Target, a DUF465 domain-containing protein from Acidobacteriota: MPESANGPDSGFRPLDKHAMDMSTADPVRDELLRTSQQFRDLVNQHAEHEKRLSELQHLSFPSDEEQNEETVLKRQKLAIKDEIYAMMHHAQAGH

Starting minibinder, 89 residues: SPPEYTLEGLQNLYDEYRKEKDKEKRERILVRLIYGMNYYLKNLSKEGKLSEEEKEIFEKIGELIREAKKKGVNVNYIEWAEDILDVYV

The site lay along a target helix bearing Lys74, Lys77, Leu78, Lys81, Asp82 and Tyr85, which the binder approached with its second and fourth helices. All structures and outcomes here were computed, and none was measured in an assay.

## Round 1: Trp80

Arginine in place of the binder's Trp80 was predicted to destabilize the complex severely. The tryptophan, on helix 4, had rested against target Lys81 and Tyr85 and hydrogen-bonded to Asp82. No reliable arrangement emerged with arginine, suggesting that a charge complementary to Asp82 could not replace the ring.

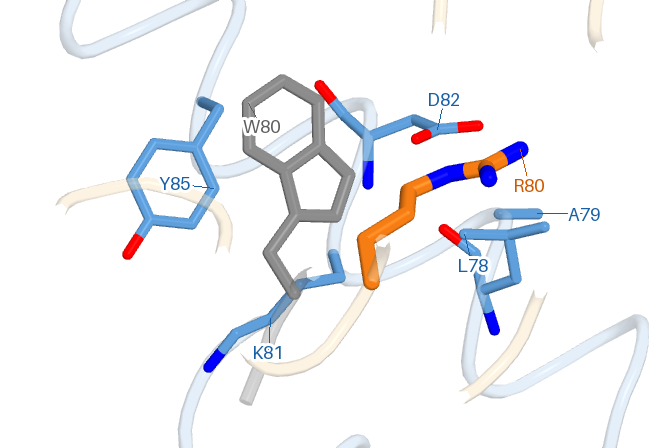
Arginine (orange) replacing Trp80 (gray), overlaid on the earlier pose near target Lys81, Asp82 and Tyr85 (blue). These views use one predicted model apiece and draw its polar contacts as dashes; the text counts only contacts that most of the models share.

## Round 2: Trp80

With aspartate in place of Trp80, the binder was predicted to bind worse. Its placement was again uncertain. Aspartate offered little packing surface and would probably have brought negative charge close to target Asp82.

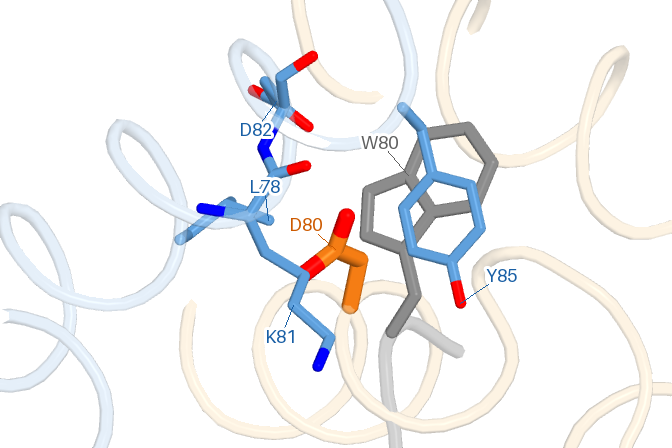
Aspartate replacing Trp80, overlaid on the earlier pose near target Lys81, Asp82 and Tyr85.

## Round 3: Asp83

Tyrosine in place of Asp83, also on helix 4, was computed to be unfavorable. Aspartate had formed a salt bridge with target Lys77 and a hydrogen bond with His46. Tyrosine preserved only the packing against target Lys77 and Leu78, and the shifted binder's new contacts elsewhere apparently failed to compensate.

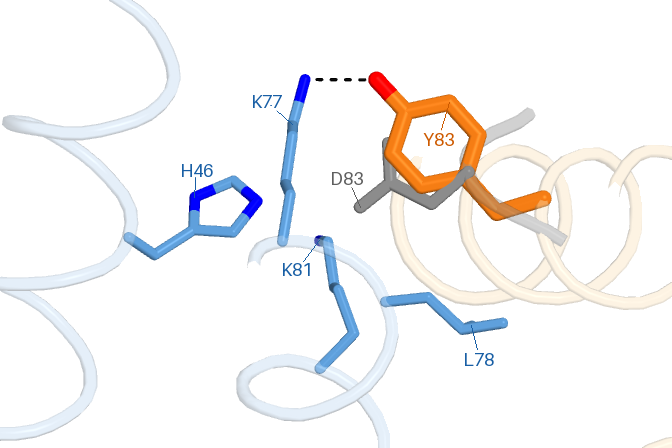
Tyrosine replacing Asp83 near target His46, Lys77 and Leu78.

## Round 4: Tyr77

Isoleucine in place of the binder's Tyr77 was predicted to boost binding, and the variant became the incumbent. This helix 4 position kept its packing and backbone hydrogen bond with target Tyr85 and now reached Met22, a plausible partner for a branched hydrocarbon. As the pose adjusted, binder Lys42 also settled against target Leu78.

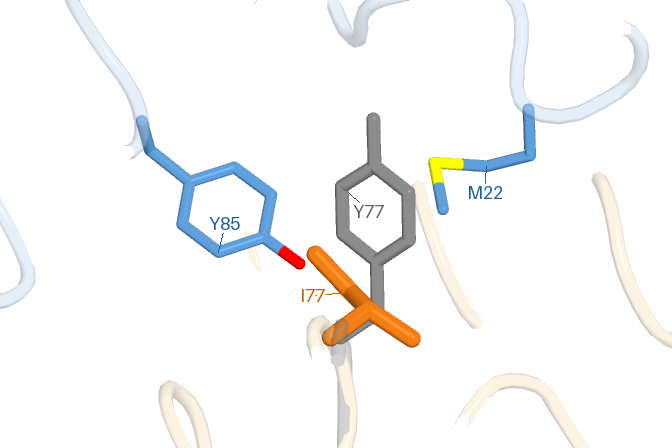
Isoleucine replacing Tyr77 near target Met22 and Tyr85, with the old binder overlaid on the new pose.

## Round 5: Asn43 and Asp83

Serine in place of Asn43, together with histidine in place of Asp83, was predicted to diminish binding sharply. Position 43, on helix 2, made no lasting target contact in either form. Histidine exchanged the links to target His46 and Lys77 for a hydrogen bond to the Lys74 backbone. That exchange was the likelier cause, though this round could not separate the substitutions.

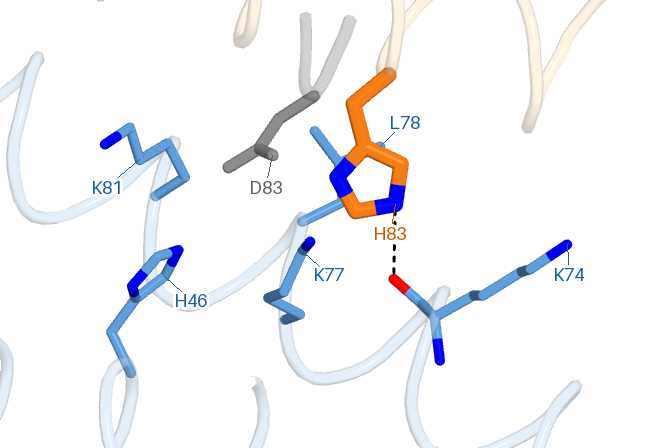
Histidine replacing Asp83 near target His46, Lys74 and Lys77.

## Round 6: Lys42 and Asn74

Threonine in place of Lys42 and tyrosine in place of Asn74 were jointly computed to be highly unfavorable. From helix 2, lysine had lain against target Leu15 and Leu78 and paired with Asp82, which the short, neutral threonine merely grazed. The binder's loop position 74 lost its faint contact with target Met22 and Tyr85. Either substitution could have contributed.

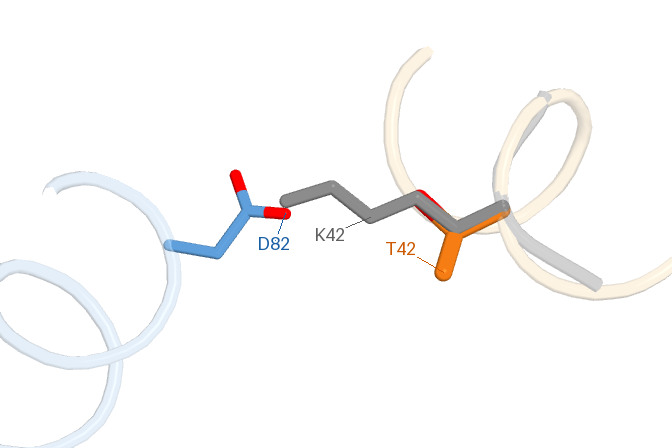
Threonine replacing Lys42 near target Asp82, with the old binder overlaid on the new pose.

## Round 7: Ile84

Asparagine in place of Ile84 was predicted to destabilize the complex greatly. The isoleucine, on helix 4, had covered target Leu78, and the variant had no dependable pose. A polar amide was presumably a poor partner for that hydrophobic surface.

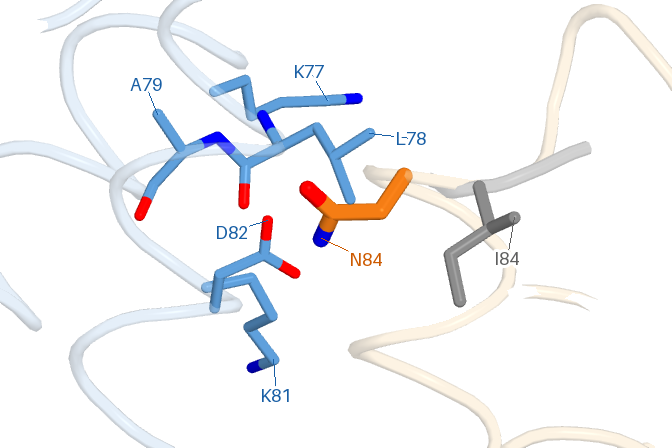
Asparagine replacing Ile84, overlaid on the earlier pose near target Leu78.

## Round 8: Arg32

Glutamate in place of Arg32 left predicted binding essentially unchanged, so the incumbent stayed. Both side chains only brushed target Ala19 from helix 2, which probably explained the tolerance of a reversed charge.

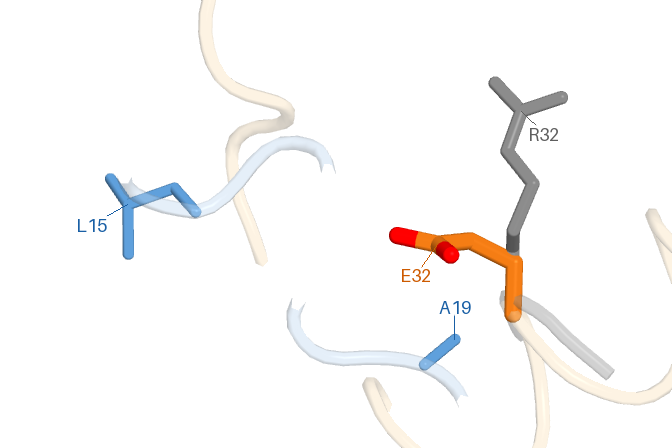
Glutamate replacing Arg32 near target Leu15 and Ala19.

## Round 9: Tyr35

Methionine in place of Tyr35, on helix 2, was computed to be about neutral and was not retained. Tyrosine had leaned on target loop residues His18, Ala19 and Met20, whereas methionine met Phe12 in a shifted pose. One set of packing contacts seemed to stand in for another.

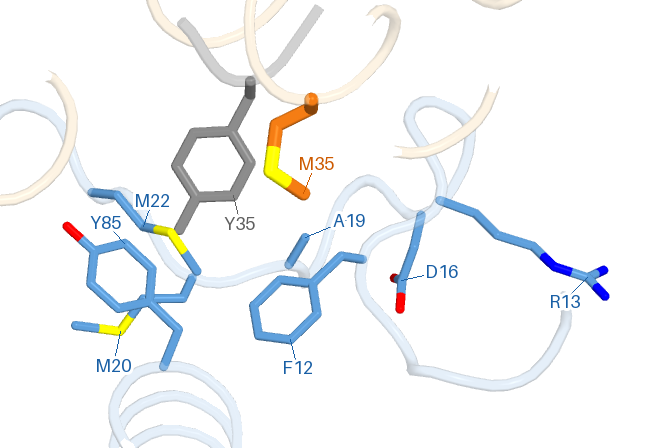
Methionine replacing Tyr35 near target Phe12, Ala19 and Met20.

## Round 10: Asn76

With tyrosine in place of Asn76, the binder was predicted to bind about as well as the incumbent, which stood. On helix 4, asparagine had hydrogen-bonded to target Arg29 and, through backbone, to Tyr85. Tyrosine instead lay against target Ala25, Asp26 and Arg29 and hydrogen-bonded to Asp26, apparently an even trade.

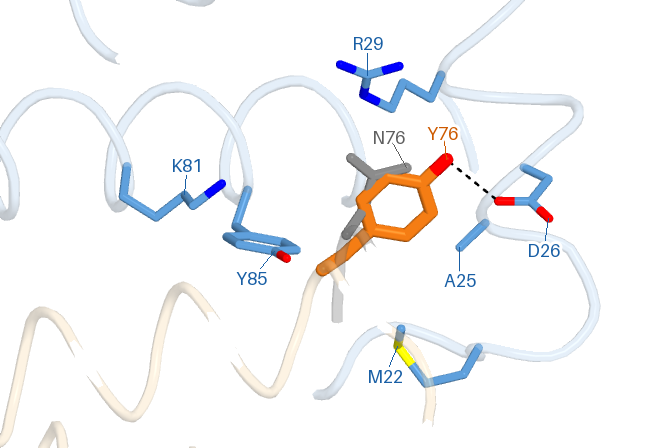
Tyrosine replacing Asn76 near target Ala25, Asp26, Arg29 and Tyr85.

## Round 11: Glu27 and Trp80

Methionine in place of Glu27, combined with tyrosine in place of Trp80, was predicted to stabilize the complex, and both were carried forward. Position 27, on helix 2, remained at the fringe of target Met22. Tyr80 preserved the tryptophan's interactions and added packing against target Leu78 and Asp82. This suggested a better-fitting ring, although neither substitution was tried alone.

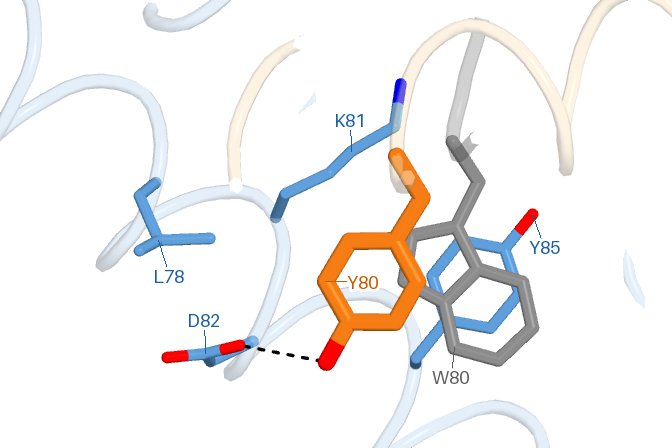
Tyrosine replacing Trp80 among target Leu78, Lys81, Asp82 and Tyr85.

## Round 12: Asp83

Histidine in place of Asp83, this time alone, was predicted to bind far worse. It again reached the backbone of target Lys74 but gave up His46 and the Lys77 salt bridge, while binder Glu79 parted from target Lys81. The aspartate's polar links appeared to outweigh any repulsion from nearby target Glu50.

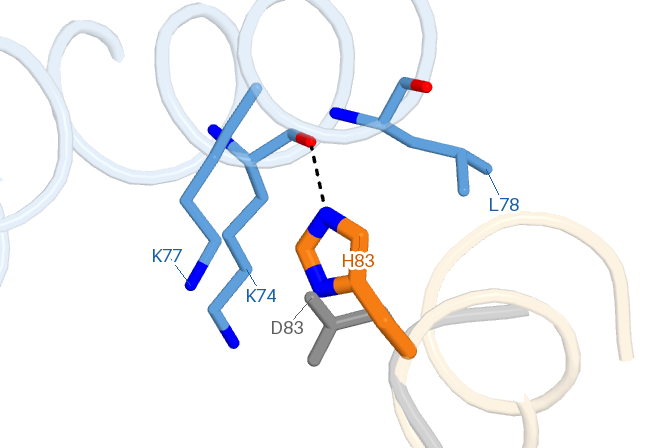
Histidine replacing Asp83 near target Lys74, Lys77 and Leu78, with the old binder overlaid on the new pose.

## Round 13: Tyr80

Alanine in place of Tyr80 was predicted to diminish binding drastically. No trustworthy pose remained. A methyl group could neither span target Leu78, Lys81 and Tyr85 nor hydrogen-bond to Asp82, so the ring probably served as an anchor.

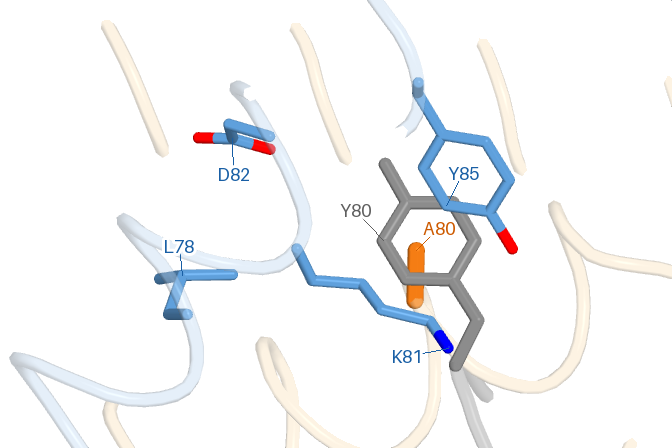
Alanine replacing Tyr80 near target Leu78, Lys81, Asp82 and Tyr85.

## Round 14: Tyr80

Arginine in place of Tyr80 was computed to be strongly unfavorable. As in round 1, the binder could not be placed reliably. Length and hydrogen-bond donors seemed insufficient without an aromatic face, and target Lys81 may have repelled the positive charge.

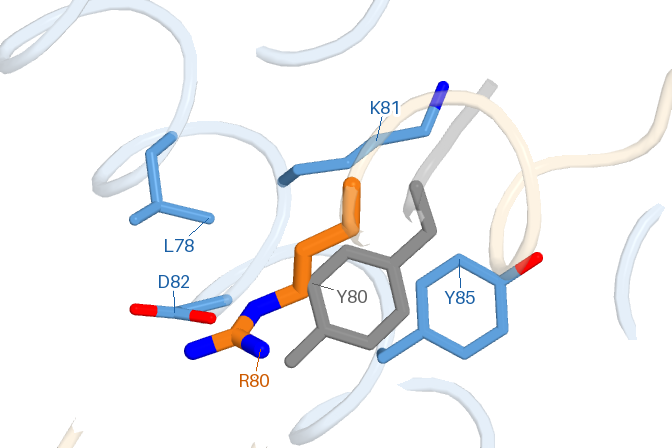
Arginine replacing Tyr80, overlaid on the earlier pose near target Lys81, Asp82 and Tyr85.

## Round 15: Tyr35

Phenylalanine in place of Tyr35 was predicted to boost binding, giving a new incumbent. Tyrosine had by now packed only against target Met20, whereas phenylalanine also engaged Ala19 and Tyr85. Binder Asn38 gained a hydrogen bond to target Asp82, and binder Tyr39 met target Asp16. Since methionine had brought no gain, the benefit may have come from keeping the ring while shedding its hydroxyl.

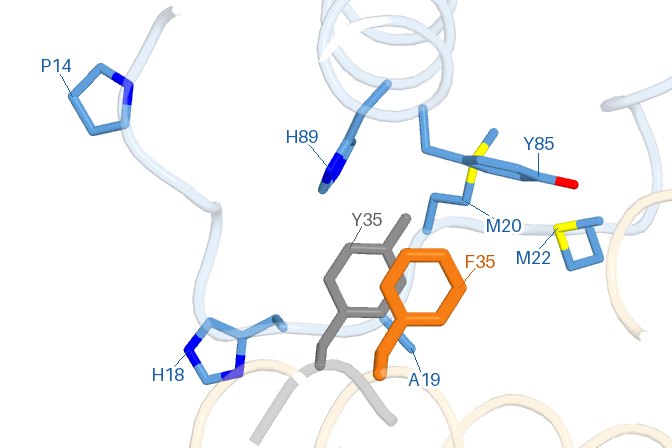
Phenylalanine replacing Tyr35 near target Ala19, Met20 and Tyr85.

## Round 16: Ile77 and Asp83

Valine in place of Ile77, with glycine in place of Asp83, was predicted to destabilize the complex. The shorter valine scarcely reached target Met22 and Tyr85. Glycine, which also tends to weaken helices, abandoned target His46 and Lys77. The contribution of each substitution was unresolved.

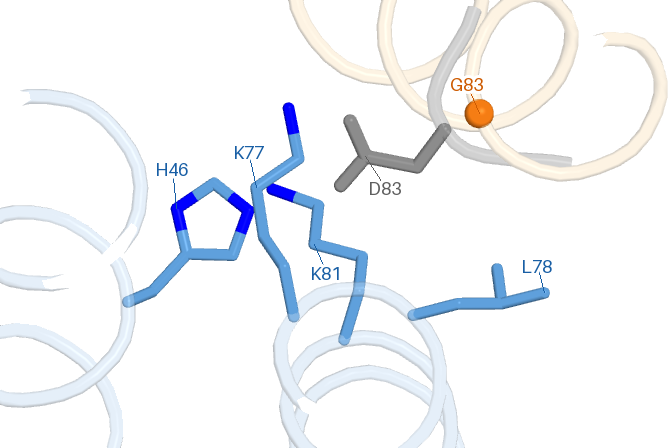
Glycine replacing Asp83 near target His46, Lys77 and Leu78.

## The final design and the site's preferences

The best design, from round 15, carried Met27, Phe35, Ile77 and Tyr80. It had a confidently modelled interface and was predicted to bind far better than the starting binder.

Final sequence: SPPEYTLEGLQNLYDEYRKEKDKEKRMRILVRLIFGMNYYLKNLSKEGKLSEEEKEIFEKIGELIREAKKKGVNVNIIEYAEDILDVYV

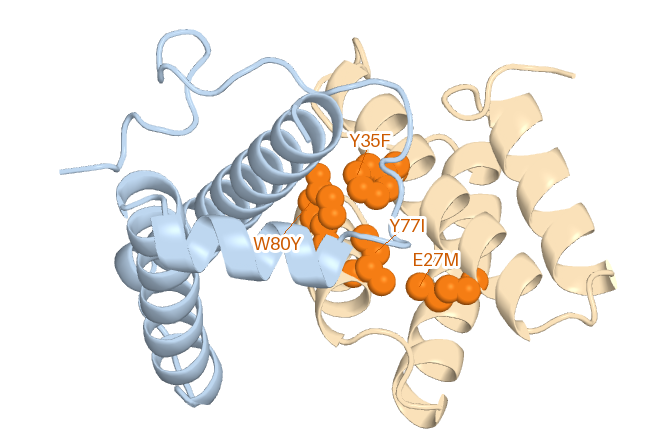
The final complex, with the target pale blue, the binder pale orange and the substituted side chains as orange spheres.

The predictions favored a hydrophobic core flanked by specific polar pairings. Binder position 80 called for an aromatic ring able to hydrogen-bond to target Asp82, with tyrosine in the best design. Isoleucine at 77 and phenylalanine at 35 linked target Tyr85 to the loop carrying Met20 and Met22. Hydrophobic Ile84, alongside the unvaried Val87 and Tyr88, covered target Leu78. Aspartate at 83 suited target His46 and Lys77, and lysine at 42 probably suited Asp82, though it was changed only in combination.

Binder positions 32 and 76 tolerated the alternatives tried. The changes to avoid, by these predictions, were small or charged residues at 80, a polar residue at 84, and loss of the carboxylate at 83.